# Minibinder variants against the NF-kappa-B p100 death domain

The target is the death domain of the nuclear factor NF-kappa-B p100 subunit from Xenopus laevis.

Target sequence: VNVLALETNTVQRLEKLLNEGQTGADWTELASRLRLQSLVETYKNTSSPTESLLRNYELAGGNLKELINTLQSMGLNEGVELLCKSE

Starting binder: SGEYRAVIQSGIDNNPEGFANVLASRAELAGGPSPAAVAALREIRDIVRDKLKTDPKAKVVLDTVERLIKLLQ

Folding the sequences together gives this model.
């Protein structure tokens, strides 16, 4: 399933987890794992780098299973739970 | 689709080549013809064509999207 239509509330909760996440478990690490690292410099000065990243991921055809697996591999259990419940 | 217009415009404004590269690298994950990927790319194409009217930086993105549509249909 694509990550299209992640609800705004879901994105807002992920922002809190990822915008100021720990090294190795933040939005820049997520970008790298999803092959979006070329956009890191573009989005780091936006109001929400996580929102920018996730909307680019959705736009580029990213899928929900990949996103969940990636968050799980980063140890972000709260992020996994948020996405599974929005499913 | 309104949410994605701002993302596309920002990609073109700030890093058009990087944005185009992301679209291409992720399109290759389809592994063959993909009607869903083509439909999404056509929506992106329409927005990029509109942006090109006022910003020549959109051209590299448009060229890439059109190439990907041909690849995946």
């Amino acid at each position: 399933v694509n990550v299209l239509a992640l609800e705004t509330n879901t994105v807002q909760r992920l922002e809190k987890l990822l915008n100021e996440g720990q090294t190795g478990a933040d939005w820049t690490e997520l970008a790298s794992r999803l092959r979006l690292q070329s956009l890191v410099e573009t989005y780091k000065n936006t109001s929400s780098p996580t929102e920018s990243l996730l909307r680019n991921y959705e736009l580029a055809g990213g899928n929900l299973k990949e996103l969940i697996n990636t968050l799980q591999s980063m140890g972000l259990n709260e992020g996994v739970e948020l996405l599974c419940k929005s499913e | 689709s309104g949410e994605y217009r701002a993302v596309i415009q920002s990609g073109i404004d700030n890093n058009p080549e990087g944005f185009a590269n992301v679209l291409a690298s992720r399109a290759e994950l389809a592994g063959g013809p993909s009607p869903a990927a083509v439909a999404a790319l056509r929506e992106i194409r329409d927005i990029v064509r509109d942006k090109l009217k006022t910003d020549p930086k959109a051209k590299v993105v448009l060229d890439t999207v059109e190439r990907l549509i041909k690849l995946l249909q």

All structures and binding effects described here are computed predictions, and nothing has been measured.

## G18S

G18S is predicted to impair binding relative to the starting design. The binder's G18, in helix 2, only grazes target S38 and L39, and the serine mutant has no reliable bound model. Glycine has no side chain, so it may allow a close approach that even serine obstructs. The start remains the running best.

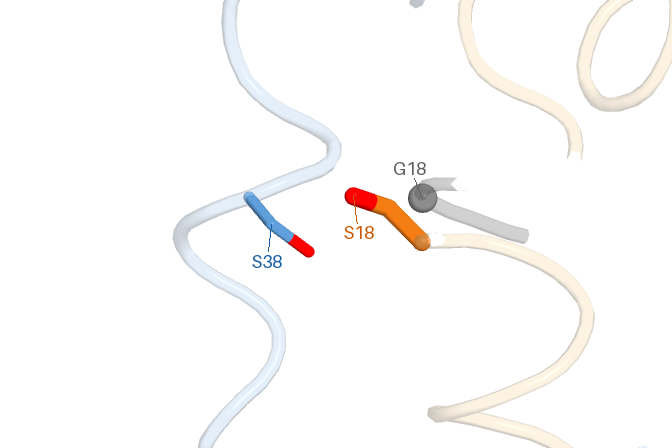
G18S beside target S38, with the old residue in gray, the new one in orange and the target in blue. These views use one predicted model apiece and draw its polar contacts as dashes; some don't hold up in repeat predictions, and the text doesn't count them.

## Y4R/R26P

Y4R/R26P is predicted to be strongly deleterious and is dropped. In binder helix 1, Y4 hydrogen-bonds to target E58 and rests against E58 and L59. In helix 2, R26 forms a salt bridge with target E66, hydrogen-bonds to the L34 backbone and lies against L36, Y57 and A60.

The mutant cannot be placed with confidence. Arginine lacks tyrosine's aromatic ring, while proline removes a charge and tends to break helices, so either edit could be responsible.

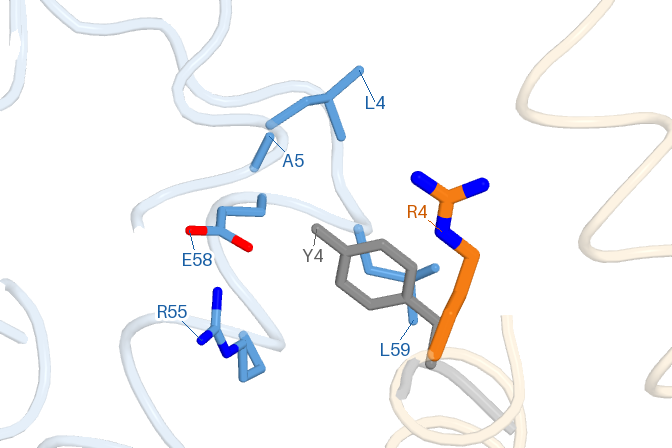
Y4R laid onto the earlier design's pose, near target R55, E58 and L59.

## F19T

F19T is predicted to impair binding severely. F19, in binder helix 2, sits against target L59, a natural hydrophobic pairing. Threonine is smaller, more polar and less suited to a helix. No dependable pose emerges, but losing the ring plausibly leaves a hollow beside the leucine. The binder keeps F19.

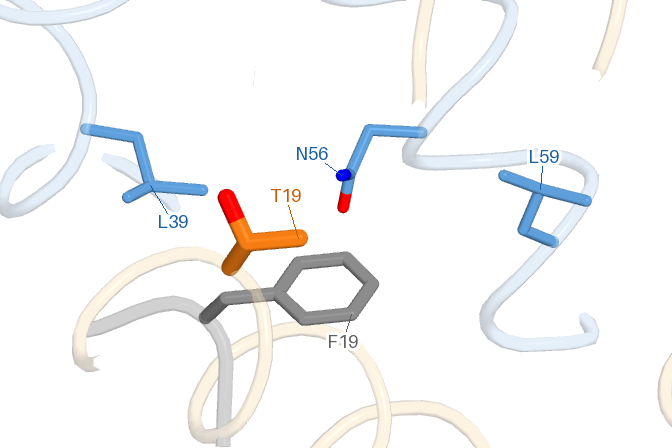
F19T with target L39, N56 and L59.

## I8V

The prediction for I8V is deleterious, so I8 stays. This residue in binder helix 1 also meets target L59. Valine keeps the branched, hydrophobic character but is one carbon shorter. The mutant's placement is uncertain, though a reasonable inference is that the contact needs isoleucine's full reach.

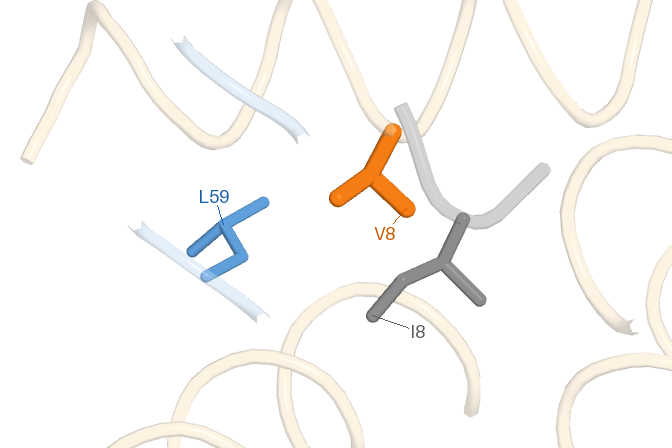
I8V next to target L59.

## V7M/G18L

Together, V7M/G18L are predicted to impair binding greatly, and neither is kept. V7 in binder helix 1 leans on target N56, while binder G18 lies close to target S38 and L39. Both edits add bulk, and the model finds no convincing complex. Crowding at position 18 would agree with G18S, but the methionine may contribute too.

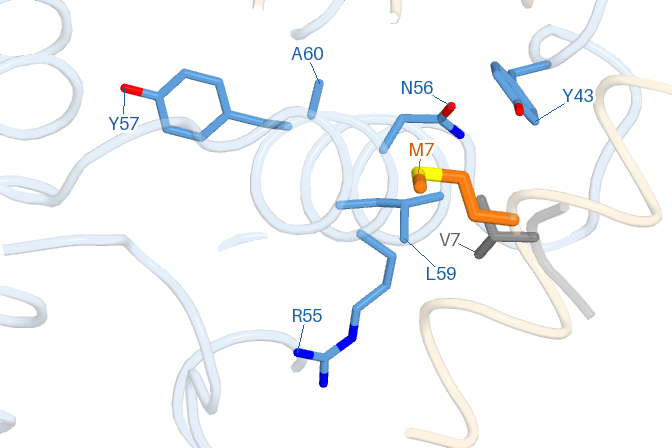
V7M superimposed on the earlier design's pose, among target Y43, R55, N56 and L59.

## L23E/L29K

L23E/L29K is predicted to be highly deleterious. Both sites are in binder helix 2, where L23 covers target A60 and L29 just brushes target R35. The mutant has no trustworthy pose. Glutamate may be poorly tolerated against a nonpolar alanine, and lysine may be repelled by the arginine, but this pair cannot separate those effects. The start is still the running best.

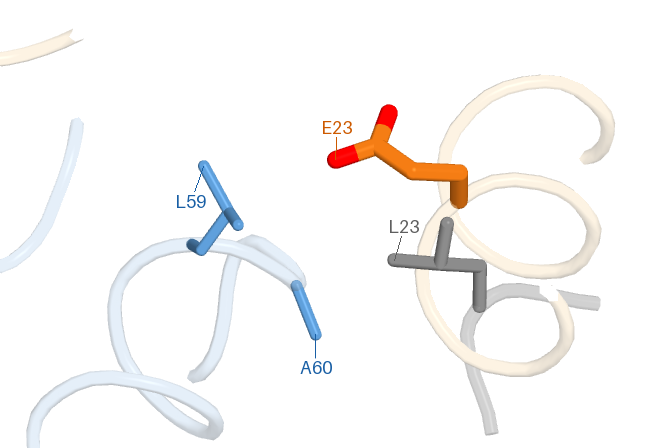
L23E facing target L59 and A60.

## A40R

A40R is predicted to improve binding and becomes the running best. A40, in binder helix 3, has no consistent contact with the target. Arginine reaches across to hydrogen-bond with the backbone of target E58 and lie against L59. Its long aliphatic stem and hydrogen-bonding tip probably suit a gap that alanine cannot span.

Other contacts shift as well. Binder F19 moves from target L59 to L39 and N56, and binder R26 loses its hydrogen bond to the target L34 backbone.

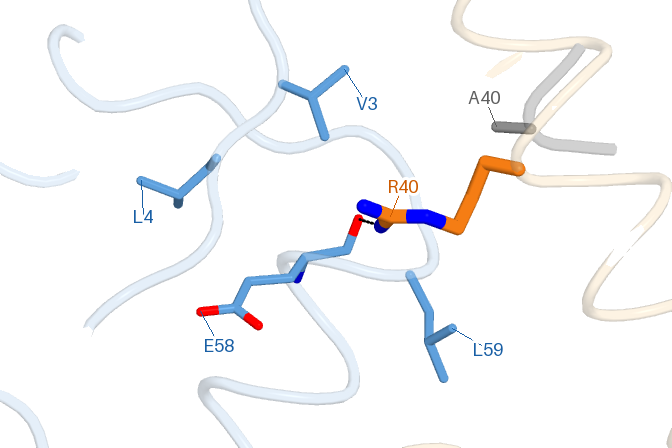
A40R with target V3, L4, E58 and L59.

## R26M

On the A40R background, R26M is predicted to be deleterious. Binder R26 rests on target A60 and pairs with E66, although it is also near the like charge of target R35. Methionine only skims target L59 and A60. Binder V7 trades target N56 for a hydrogen bond from its own backbone to target Y43, and binder F19 leaves target L39 and N56. The salt bridge seems worth more than any relief from repulsion, and R26 is retained.

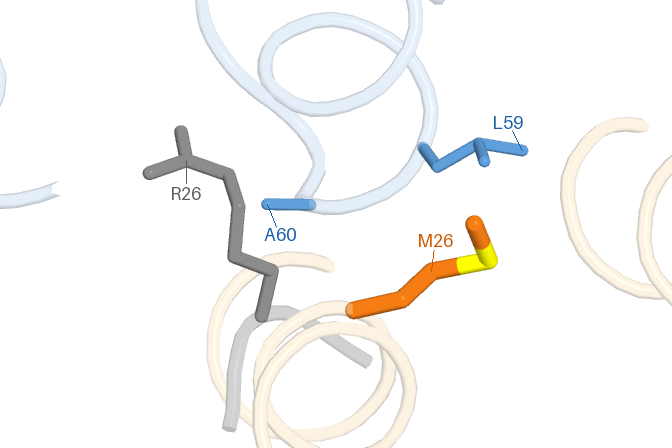
R26M near target L59 and A60, with the old binder laid onto the new pose.

## V7Y/I44M

V7Y/I44M is predicted to impair binding sharply. Binder V7 fits against target Y43 and N56, and I44, in binder helix 3, against target L59. Tyrosine may be too large for the valine's space, and flexible methionine may fit less snugly than isoleucine. With both changed and no reliable pose, the cause stays open. A40R alone carries forward.

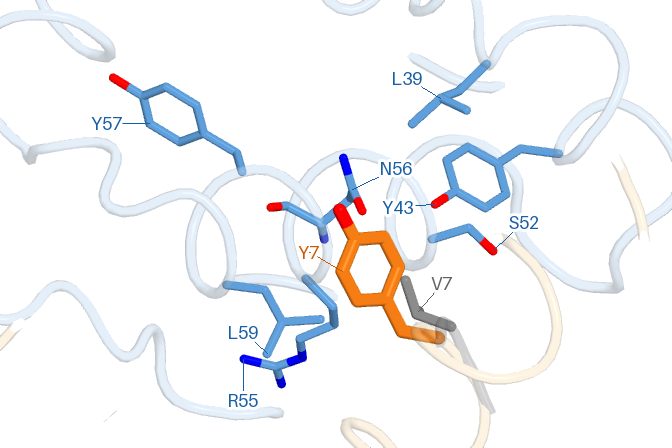
V7Y placed on the earlier design's pose, with target Y43, R55, N56 and L59 among its neighbours.

## N21Q/S25D

N21Q/S25D is predicted to be strongly beneficial, and both edits join A40R in the running best. Neither original residue in binder helix 2 engages the target steadily. Q21 now lies against target S38, and D25 makes glancing contact with target R35, Q37 and S38. Glutamine's extra length and aspartate's negative charge near the arginine could both help, although no salt bridge is modelled for D25.

Elsewhere, binder N15 gains a hydrogen bond to target T42, binder F19 returns from target N56 to L59, and binder R26 regains the target L34 backbone. Binder Y4 and N14 lose touch with target R55 and T42, respectively.

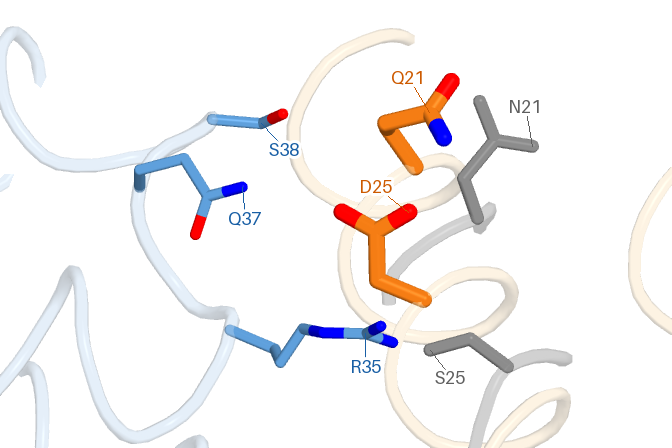
N21Q and S25D opposite target R35, Q37 and S38.

## D25N

D25N is predicted to impair binding markedly, so D25 stays. Asparagine is nearly the same shape as aspartate but uncharged, and it keeps only a faint contact with target R35. Binder V7 loses target R55 and L59, and binder N15 loses its bond to target T42, while binder R40 picks up the target's E58 backbone and L59. The result suggests that the negative charge matters even without close contact, as electrostatic attraction acts over a distance.

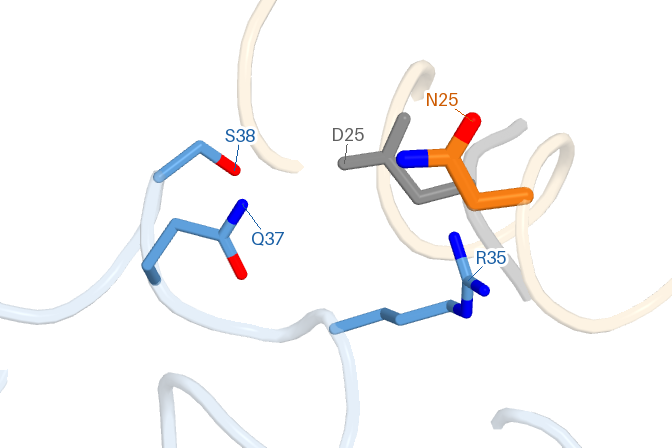
D25N alongside target R35, Q37 and S38.

## D25H/E43F

The double mutant D25H/E43F is predicted to be strongly deleterious and is set aside. H25 sits more fully against target R35 than aspartate does. In binder helix 3, E43 hydrogen-bonds to the backbone of target V1, whereas F43 rests on target V1 and L59.

Binder Y4, N14 and R40 gain contacts, but the binder's N15, F19 and Q21 lose their respective links to target T42, L59 and S38. Added packing apparently fails to compensate. Losing the charge at position 25 would fit D25N, though E43F may share the blame.

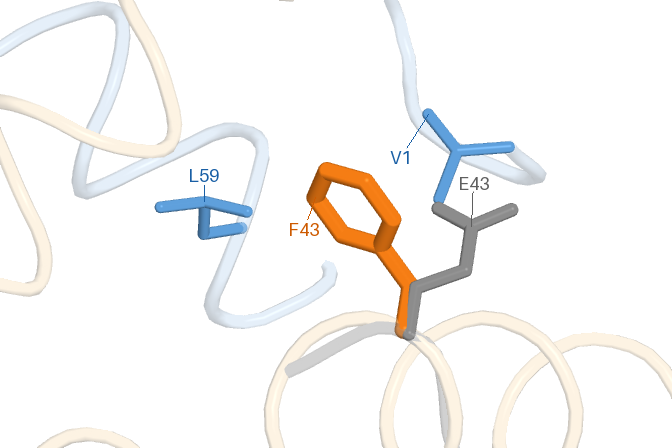
E43F by target V1 and L59, with the old binder overlaid on the new pose.

## N15D

For N15D, binding is predicted to be greatly impaired. N15, in the loop between binder helices 1 and 2, contacts target L39 and hydrogen-bonds to T42. Aspartate only just reaches target S38 and T42, and nearby contacts rearrange, with binder Q21 and R26 leaving target S38 and Y57, respectively. The site probably needs a neutral amide, which can donate hydrogen bonds as a carboxylate cannot. N15 is kept.

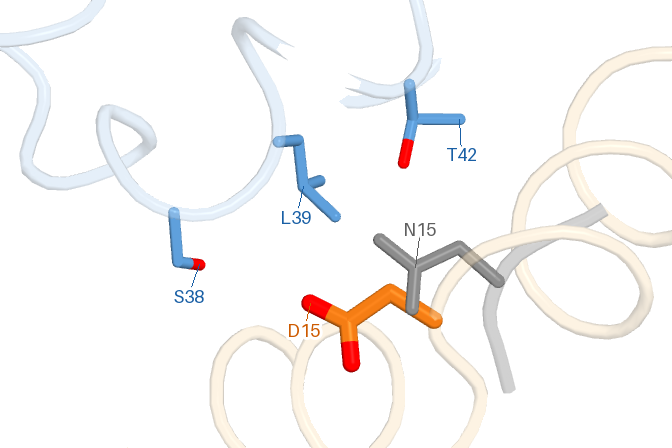
N15D with target S38, L39 and T42.

## Y4F

Y4F is predicted to be beneficial and is added to the running best. By this stage binder Y4 lies against target L59 without the hydrogen bond to target E58 seen in the start. Phenylalanine keeps the leucine contact and adds target V3. Removing a hydroxyl that has no target partner likely lets the ring settle between these nonpolar side chains.

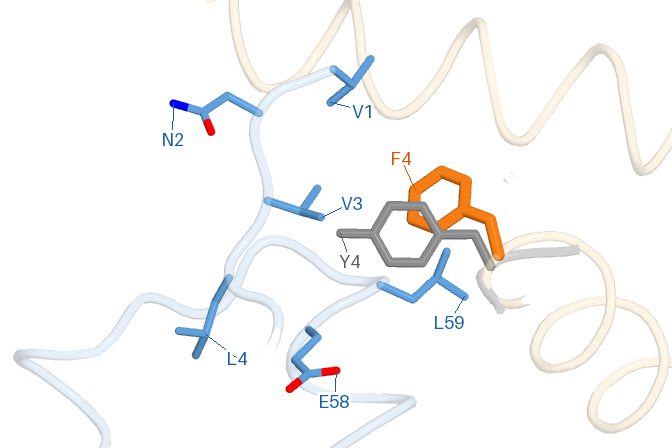
Y4F near target V1 through L4, E58 and L59.

## G11V

G11V is predicted to impair binding, and the glycine is retained. G11 in binder helix 1 makes no lasting target contact, whereas valine reaches target L39. Binder N15 also gains that leucine, and binder E28 forms a salt bridge with target R35. However, binder V7, R40 and E43 lose target N56, G61 and V1, respectively. The added bulk may act as a wedge, gaining local contact at the expense of the wider fit.

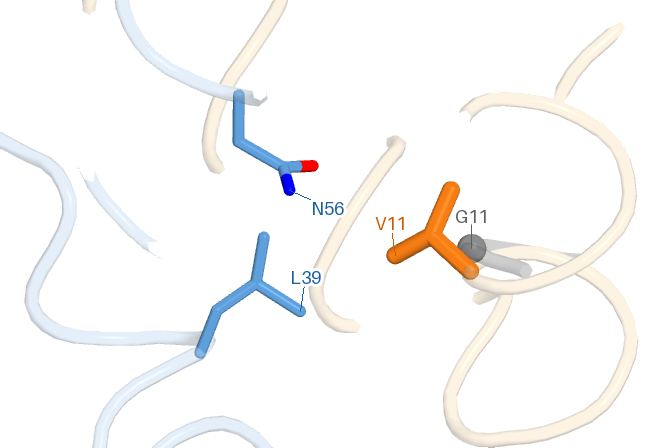
G11V beside target L39 and N56.

## A37M

A37M is predicted to be neutral, leaving the running best unchanged. A37 in binder helix 3 has no regular target partner, and methionine merely grazes target A60 and G61. Binder R26 gains target L36, binder R40 exchanges target G61 for hydrogen bonds to the E58 and L59 backbone, and binder E43 loses target V1. These shifts appear to cancel out.

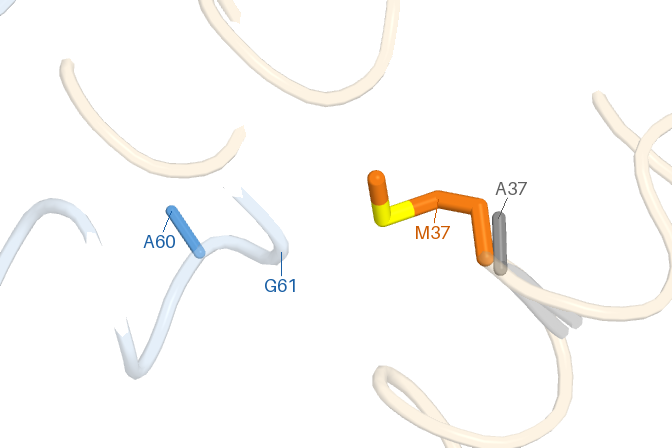
A37M next to target A60 and G61.

## V7I/T64V

V7I/T64V is predicted to be severely deleterious and is not carried forward. Binder V7 nestles among target R55, N56 and L59, while T64 in binder helix 4 has no stable target contact. The mutant's binding mode is unresolved. Every larger residue tried at position 7 accompanies a steep predicted loss, which suggests a tight space. Each comes with a second edit, however, and T64V could affect the binder's own fold.

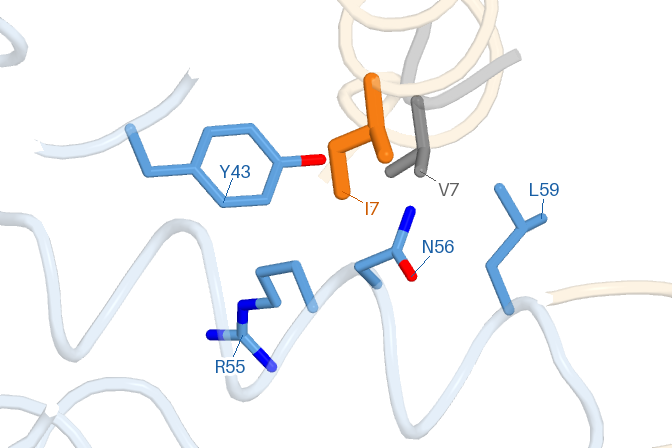
V7I mapped onto the earlier design's pose, with target Y43, R55, N56 and L59.

## F19Y

F19Y is predicted to impair binding substantially, so F19 remains. Either ring contacts target L59, but with tyrosine, binder V7 loses target N56 and binder E43 loses target V1. These modest changes do not readily explain so large an effect. The hydroxyl may be costly to bury, which, together with F19T, would point to a need for a large, fully nonpolar side chain.

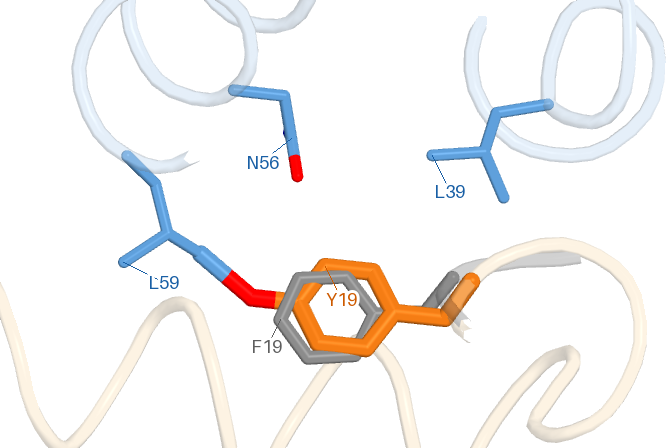
F19Y among target L39, N56 and L59.

## L29K

L29K on its own is predicted to be highly deleterious and is discarded. In the running best, binder L29 lies along target R35, while the lysine mutant yields no credible pose. Repulsion between the positive side chains is a likely cause. This edit may also have contributed to the L23E/L29K outcome, so the cost of L23E alone remains unknown.

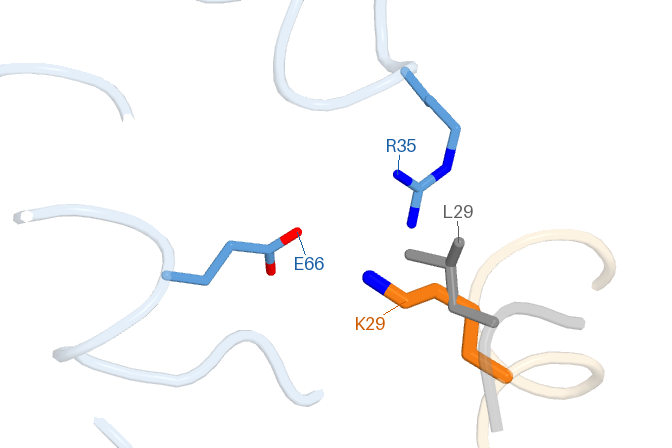
L29K with target R35 and E66.

## Y4F/N21Q/S25D/A40R

The best design overall carries Y4F/N21Q/S25D/A40R. Together these edits are predicted to improve binding greatly over the start, and the interface is modelled with confidence.

Final binder: SGEFRAVIQSGIDNNPEGFAQVLADRAELAGGPSPAAVARLREIRDIVRDKLKTDPKAKVVLDTVERLIKLLQ

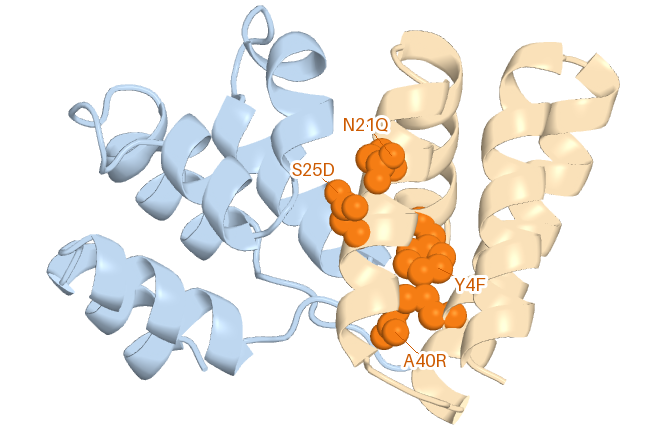
The whole final complex, with the target in pale blue, the binder in pale orange and the side chains changed by Y4F/N21Q/S25D/A40R as orange spheres.

## What this target wants from a binder

The predictions favor a nonpolar cluster around target L59, supplied by binder F4, V7, I8, F19 and I44. Fit appears to matter closely: phenylalanine is preferred to tyrosine at positions 4 and 19, and isoleucine to valine at 8. Binder V22 extends this surface over target L36 and L39, and binder L23 covers target A60.

Around that cluster, the models favor specific polar partners. Binder N15 offers a neutral amide to target T42 and the S38 backbone, and binder R26 pairs with target E66 and the L34 backbone. A long arginine at binder position 40 reaches target V1, G61 and the N2 backbone in the final design. Near target R35, the preference is for aspartate at binder position 25 and leucine at 29. Binder Q21 meets target S38, though its contribution is never isolated.

The predictions argue against replacing the binder's glycines at 11 and 18, removing the charges at 25 and 26, or placing an acid at 15 or a lysine at 29. Larger residues at position 7 also look unfavorable, although that evidence comes only from double mutants.